Editing a nanobody against a bacterial PIN domain-containing protein

The target was a bacterial PIN domain-containing protein: MKGDRFVLDTNVLISAALSADSTPARVTLWVIAHARLIFAEATFEEFRSRLWRPKFDRYLTIERRNQILHDFSAIADWVELNDDALPVSSRDPDDDMFIRAAMAGSARWLVSGHKDLLDVQGLPAITILTPADMLKRISA

The starting nanobody, numbered sequentially along its chain, was: EVQLVESGGGLVQAGGSLRLFCAASGFTLSPYVMAWLRQAPGKRREWVALILSIGLAAYADSVKDRFTISRDNAKNTVSLQMNSLKPEDTAIYFCARLGRRRFDLWGQGTQVTVSS

Backbone model:
Amino acid sequence: MKGDRFVLDTNVLISAALSADSTPARVTLWVIAHARLIFAEATFEEFRSRLWRPKFDRYLTIERRNQILHDFSAIADWVELNDDALPVSSRDPDDDMFIRAAMAGSARWLVSGHKDLLDVQGLPAITILTPADMLKRISA
Amino acid sequence: EVQLVESGGGLVQAGGSLRLFCAASGFTLSPYVMAWLRQAPGKRREWVALILSIGLAAYADSVKDRFTISRDNAKNTVSLQMNSLKPEDTAIYFCARLGRRRFDLWGQGTQVTVSS
Repeated sequence: MKGDRFVLDTNVLISAALSADSTPARVTLWVIAHARLIFAEATFEEFRSRLWRPKFDRYLTIERRNQILHDFSAIADWVELNDDALPVSSRDPDDDMFIRAAMAGSARWLVSGHKDLLDVQGLPAITILTPADMLKRISA
Repeated sequence: EVQLVESGGGLVQAGGSLRLFCAASGFTLSPYVMAWLRQAPGKRREWVALILSIGLAAYADSVKDRFTISRDNAKNTVSLQMNSLKPEDTAIYFCARLGRRRFDLWGQGTQVTVSS
């Protein structure tokens, strides 16, 4: 798992940015320390747009949001997506960008709490798992 | 113009402590991810600790719970508190700034020597 390439979904990254002691934060810090975080433009744009939703205004200043985005963009490796058909897809088509990013980035791991992503099968090179399950693996 | 300068290295006995400092000049370090790396004789440079601009810190397994990275944006510095030092910690320690996907600015390094 050390040196492996990881896609973390948007909710994992937002949770890590908001709470340093959370399970998503512990997984994210481990990936930063021992592995490679992968972004594509599409997955980063979803993170950016989600972080700017008004519901976060009472938790985050404009400056803090910019710091979060700058930090994560700087630490990540970036990949280009293509429009090729996926061999499998999630029930939620908005999840397809994470599968595409994992394939394009040769990511072994896709970490998400989203059930539609977790239910995806037929991707033998990519393990999709929750932050809690990932934490168990990196803690073992 | 733009540079990082490390200080605080020296000779210390095993079990001892040192605090390293890294001063940035020619730029404001506050928006950057900053890191400490080290290189022992004959070995590849390895990262030791990093700190995000938002304050989250990550550590290599070999130093976790012994070393603490911190930043003081008002003084434009990053520091590394090193406790419970071991002979294996002997290395040149470098401060670095993370640019886009790579470290794009390095200090000249400060020697840390841990004797038994």

Every structure, gain, loss and tie described here was estimated by computation rather than measured.

Mutant 1. L52I/L98K, in the binder's CDR2 and CDR3, came out behind the starting design in the prediction. I52 kept leucine's contact with target D71. K98 hydrogen-bonded to the backbone of target A74 but gave up the packing on target I75, and backbone hydrogen bonds to target H70 and R64 also disappeared. A new salt bridge from binder R101 to target E41 apparently did not compensate.

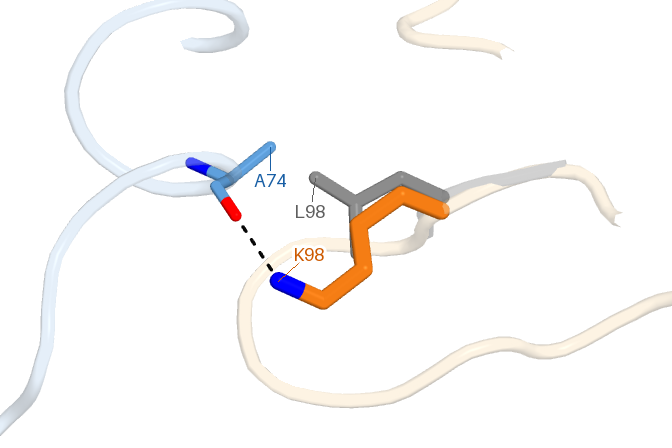
L98K beside target A74, with the old binder overlaid on the new pose, the old side chain gray, the new one orange and the target blue. Here and below, any dashes link polar atoms that lie close in one sampled model; the discussion ignores those that don't recur across predictions.

Mutant 2. L50F/L98K was predicted to destabilize the complex greatly. The larger F50 in CDR2 reached target I75 as well as I32, but binder positions 33 and 98 both lost their hold on I75, and framework W47 came away from target A33. The ring may have displaced more packing than it supplied.

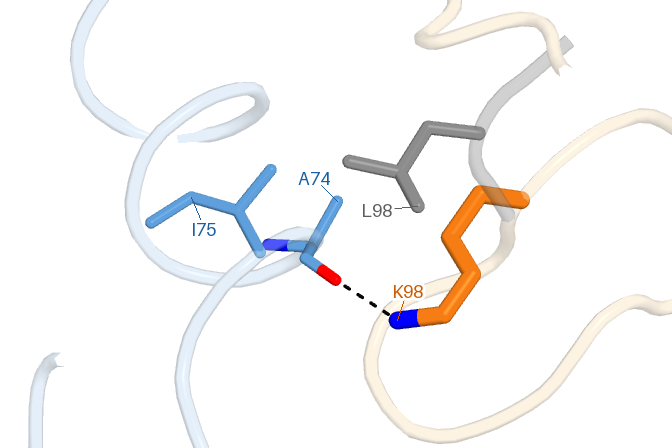
L98K with target A74 and I75.

Mutant 3. V33I/Y59H was a poorer predicted binder. In CDR1, V33 had rested against target D71 and I75, whereas I33 kept only D71. Binder L98 also lost target I75, and binder R101 lost target W78. Position 59 only grazed the target either way, so extra bulk at 33 seemed the likelier cause.

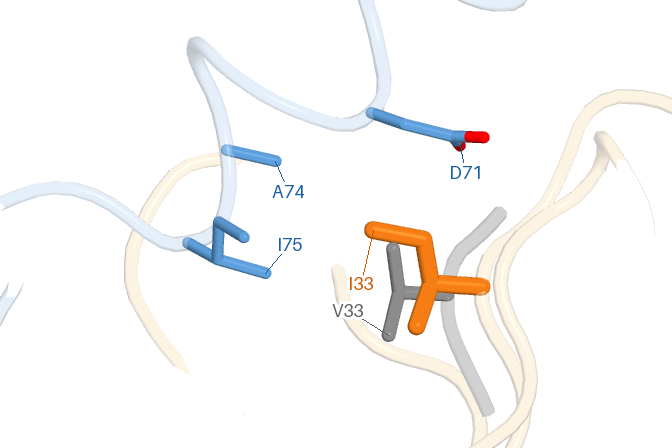
V33I with target D71, A74 and I75.

Mutant 4. L52I/I54A, both in CDR2, came out far behind in the prediction, with no reliable binding pose. Binder I54 had lain across target R64, Q67 and I68, and L52 against target D71. Alanine probably covered too little of this helix, although the two edits were not separated.

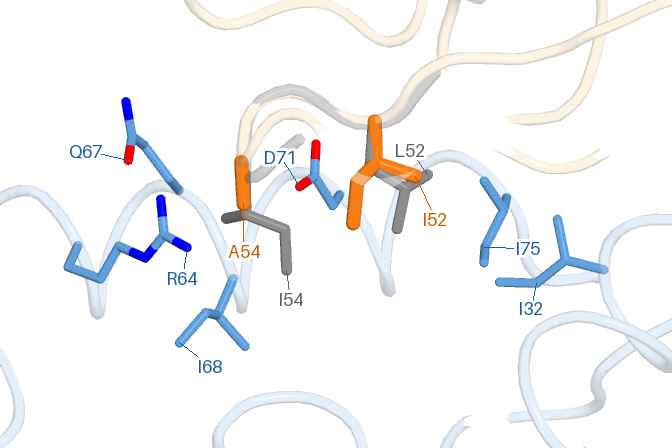
L52I/I54A overlaid on the earlier pose, with target I32, R64, Q67, I68, D71 and I75.

Mutant 5. L98D/R101Y, both in CDR3, was predicted to diminish binding sharply, and the nanobody could not be placed with confidence. L98 had packed against target A74 and I75, and R101 against target W78. Burying a carboxylate on that nonpolar helical patch would plausibly be costly.

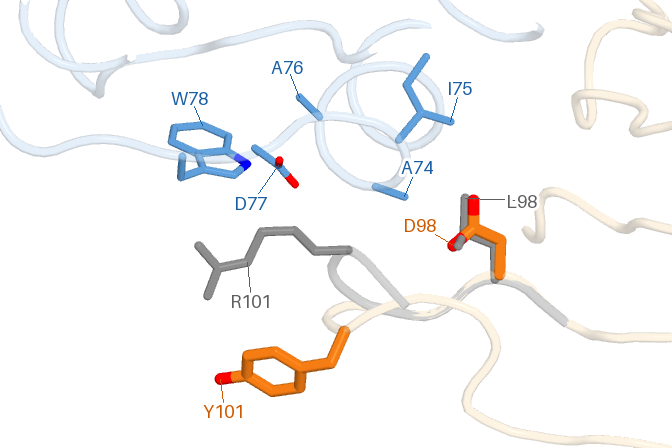
L98D/R101Y overlaid on the earlier pose, with target A74 through W78.

Mutant 6. P31E/S53E/I54A/R101L, spanning all three CDRs, was a much poorer predicted binder and had no dependable pose. Binder S53 had hydrogen-bonded to target D71 through both backbone and side chain. Glutamate there may have repelled D71, but the other edits also changed interface residues.

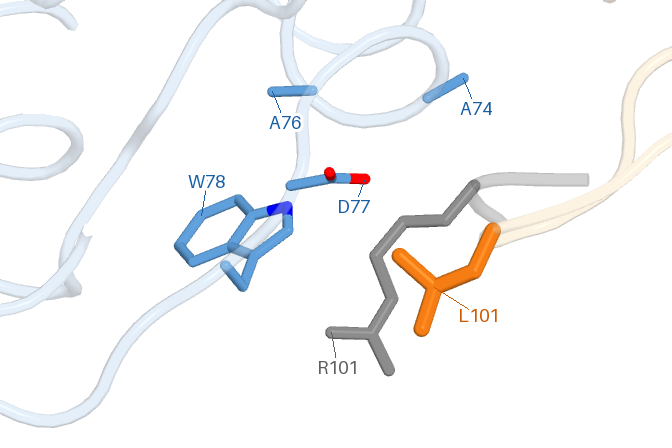
R101L overlaid on the earlier pose, with target A74, A76, D77 and W78.

Mutant 7. S53D/R101F was predicted to destabilize the complex severely, leaving its geometry uncertain. An acid again replaced the hydroxyl facing target D71, while CDR3 lost a positive charge near target D77 and W78. Either could have made a worse match to this acidic surface.

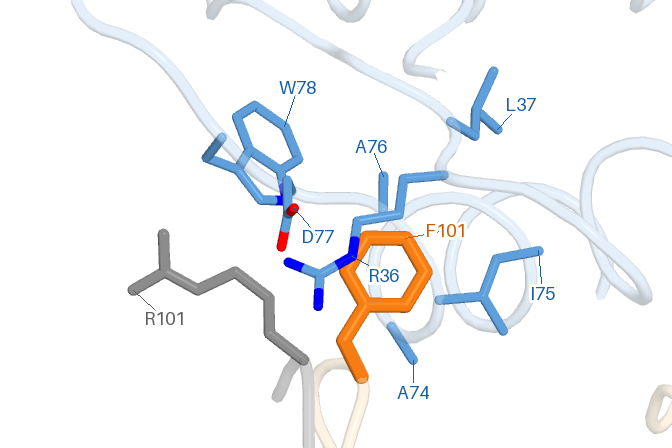
R101F with target R36, L37 and A74 through W78.

Mutant 8. L50W/S53Y/A57L/L98I fell far behind in the prediction and yielded no trustworthy pose. Three CDR2 side chains grew at once, including those that had met target I32 and D71. Crowding was a reasonable explanation, though no single edit could be blamed.

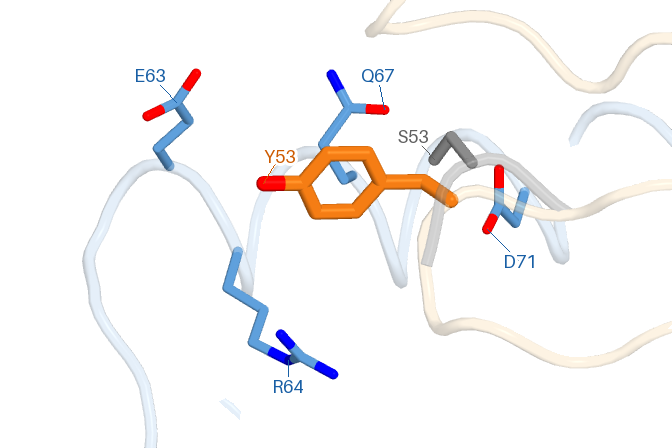
S53Y with target E63, R64, Q67 and D71.

Mutant 9. P31G/Y32D, in CDR1, was predicted to boost binding and replaced the starting sequence as the working design. The backbone hydrogen bond from P31 to target H70 faded to a light touch, and position 32 stayed peripheral, while binder R100 gained packing on target W78. The local contacts did not explain the gain, though glycine may have let the loop relax.

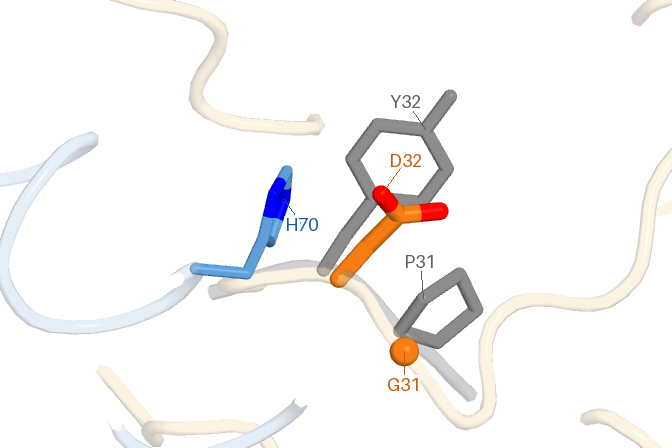
P31G/Y32D beside target H70.

Mutant 10. D32H/V33M/A58L/R100W was a far poorer predicted binder than the working design, with no well-defined pose. Binder V33 and A58 had sat against target D71 and A33, respectively, and R100 against target W78. Bulkier replacements may not have fitted those spaces.

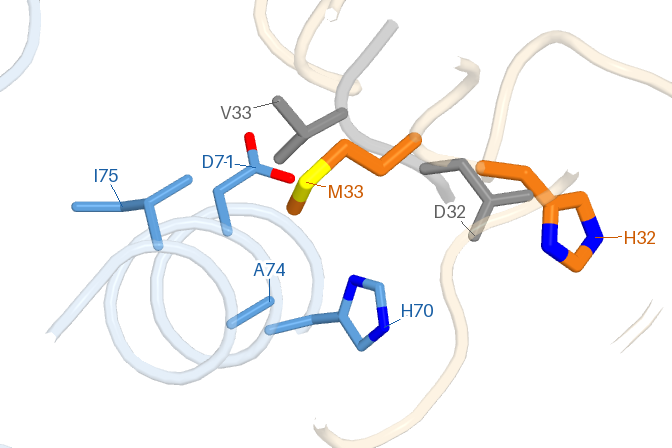
D32H/V33M with target H70, D71, A74 and I75.

Mutant 11. G99N/R101G, in CDR3, was predicted to stabilize the complex, and both edits were kept. R101 had by then only brushed the target, but G101 made backbone-to-backbone hydrogen bonds with target A74 and A76, and binder R100 added another to A74. N99 hardly engaged. Glycine probably let the two main chains approach, outweighing lost contacts with target A20 and H34, although it was never tested alone.

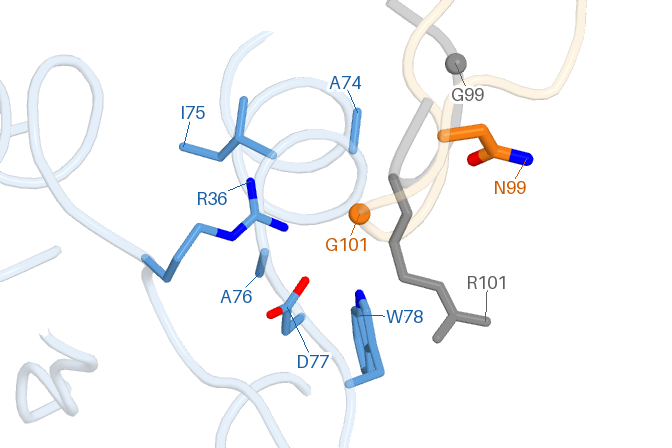
G99N/R101G with target R36 and A74 through W78.

Mutant 12. V33I/I54T was predicted to diminish binding greatly, and no credible pose emerged. V33 had nestled against target D71, A74 and I75, while I54 had covered target R64, Q67 and I68. As in earlier mutants, the first site may have lacked room and the second may have needed more nonpolar surface.

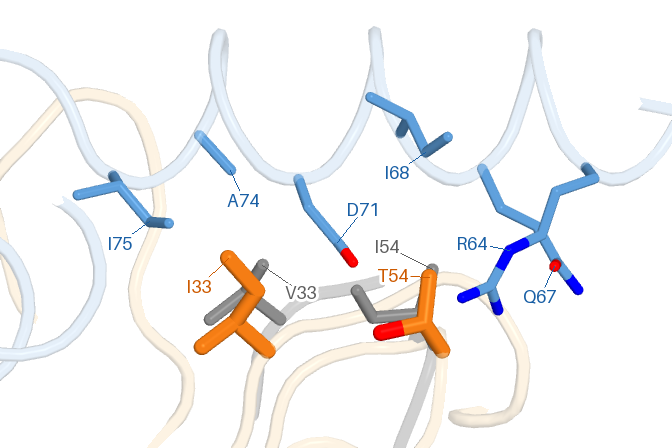
V33I/I54T with target R64, Q67, I68, D71, A74 and I75.

Mutant 13. A58V/L98M came out about level in the prediction and was not kept. In CDR2, V58 touched target A33 just as alanine had. In CDR3, M98 let go of target A74 but held I75, suggesting that a flexible nonpolar side chain could stand in for leucine.

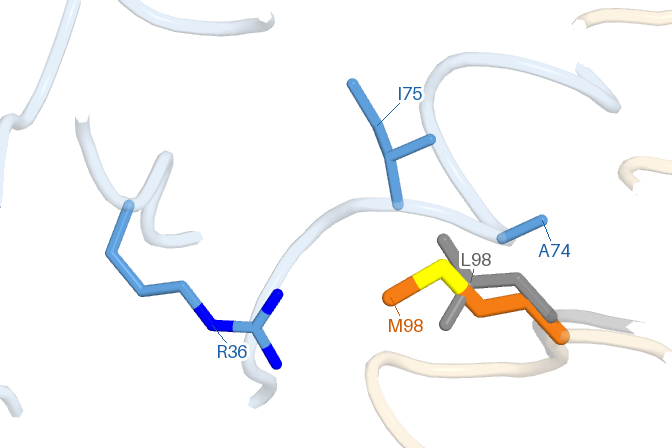
L98M with target R36, A74 and I75.

Mutant 14. L56T/A58V/L98M/F103Y came out ahead in the prediction and became the working design. V58 extended alanine's contact with target A33 to L29 and I32, while M98 again held target I75. T56 only skimmed target L29, and Y103 in CDR3 made no lasting contact. Yet those two edits were all that distinguished this mutant from the previous one, so one or both may have helped indirectly.

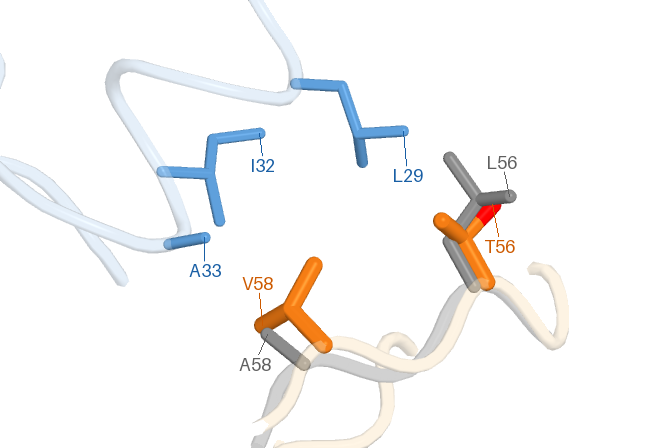
L56T/A58V with target L29, I32 and A33.

Mutant 15. L52M/V58A left predicted binding essentially unchanged, and the working design stood. Returning to alanine cost position 58 its contacts with target L29 and I32, while M52 reached beyond target D71 to I32 and I75. Binder L50 and D61 also regained target I32 and H34, respectively. Gains and losses may have cancelled.

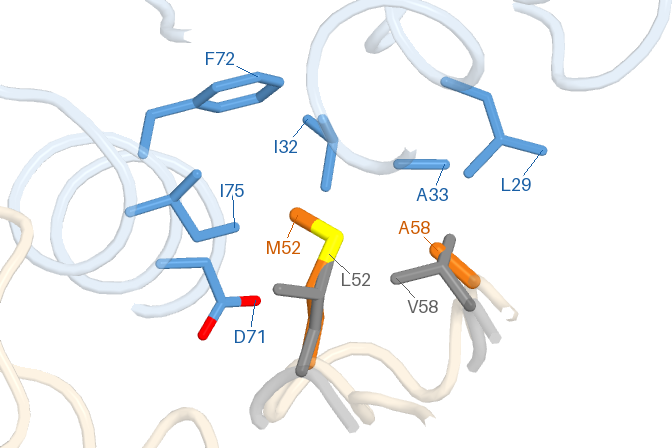
L52M/V58A with target L29, I32, A33, D71, F72 and I75.

Mutant 16. L52A/V58T was predicted to destabilize the complex. A52 still met target D71, though with a smaller side chain, and T58 kept target L29 and A33 but lost I32. Threonine swaps one of valine's methyl groups for a hydroxyl, which probably suited this nonpolar patch less well.

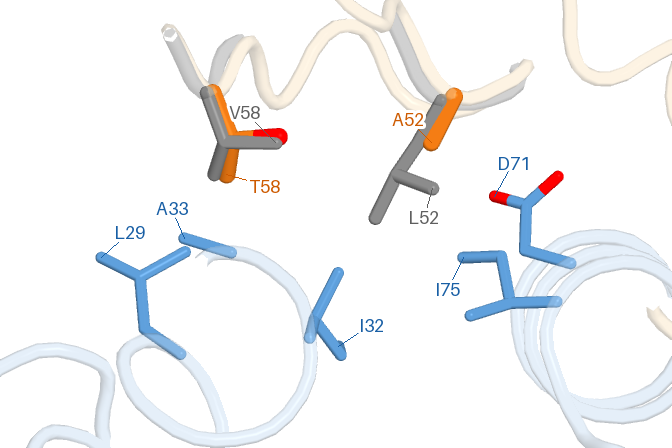
L52A/V58T with target L29, I32, A33, D71 and I75.

Mutant 17. V33K/R100L was a much poorer predicted binder, with no reliable placement on the target. Leucine could not reproduce the salt bridge from R100 to target E41. Lysine put a long, charged chain where V33 had fitted against target D71, A74 and I75. Either change could have been responsible.

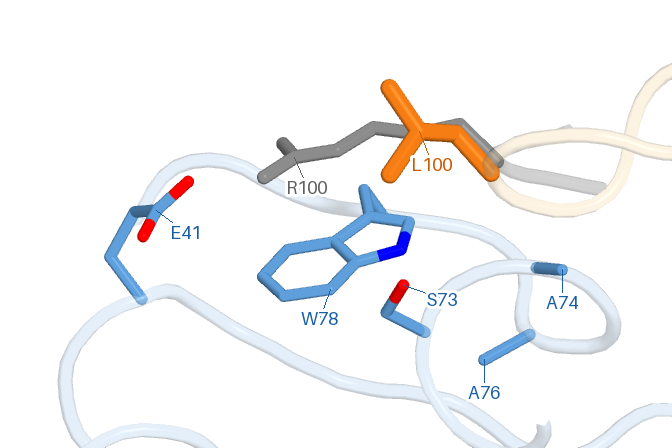
R100L overlaid on the earlier pose, with target E41, S73, A74, A76 and W78.

Mutant 18. I54Y/Y59L, in CDR2, came out behind in the prediction. Y54 still lay against target R64 and Q67 but lost the backbone hydrogen bond to target D71, perhaps because the ring shifted the loop. L59 gave up only a faint contact with target H34.

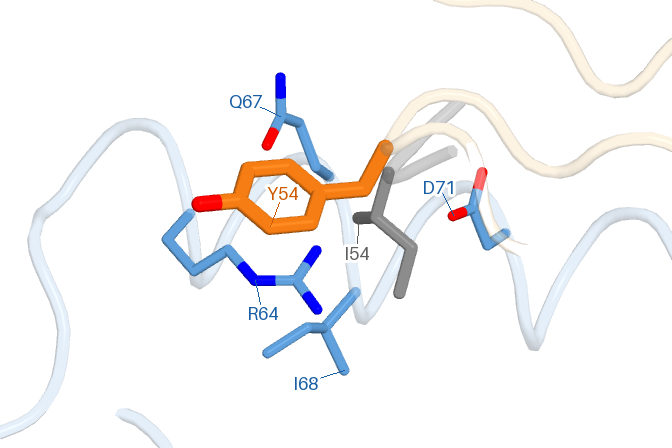
I54Y with target R64, Q67, I68 and D71.

The best design overall was mutant 14, which carried P31G/Y32D/L56T/A58V/L98M/G99N/R101G/F103Y. It was a far better predicted binder than the start, with a confidently modelled interface.

Its sequence was: EVQLVESGGGLVQAGGSLRLFCAASGFTLSGDVMAWLRQAPGKRREWVALILSIGTAVYADSVKDRFTISRDNAKNTVSLQMNSLKPEDTAIYFCARMNRGRYDLWGQGTQVTVSS

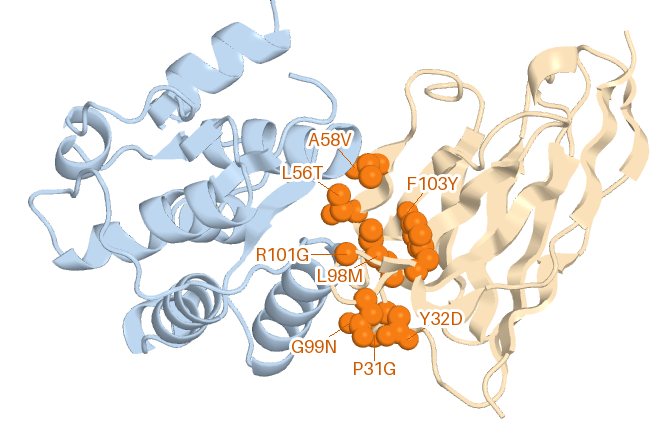
The whole final complex, with the target pale blue, the binder pale orange and side chains that differ from the start as orange spheres.

The predictions favored a binder that gripped the target helix from R64 to I75. Binder S53 and the backbone of I54 hydrogen-bonded to target D71, with a compact valine at 33, isoleucine at 54, and leucine or methionine at 52 and 98 supplying the packing. In the final model, binder G31 and D32 also hydrogen-bonded to target H70. On the neighboring helix, binder V58 covered target L29, I32 and A33, joined by framework W47, while binder D61 paired with target K2.

In CDR3, the predictions favored arginine at 100, reaching target E41 and W78, and glycine at 101, whose backbone bonded to target R36, A74 and A76. They disfavored designs with larger residues at binder 33 or 50, acids or a ring at 53, charge at 98, or smaller or aromatic replacements at 54. Because edits always came in groups, these preferences for individual positions remain inferences.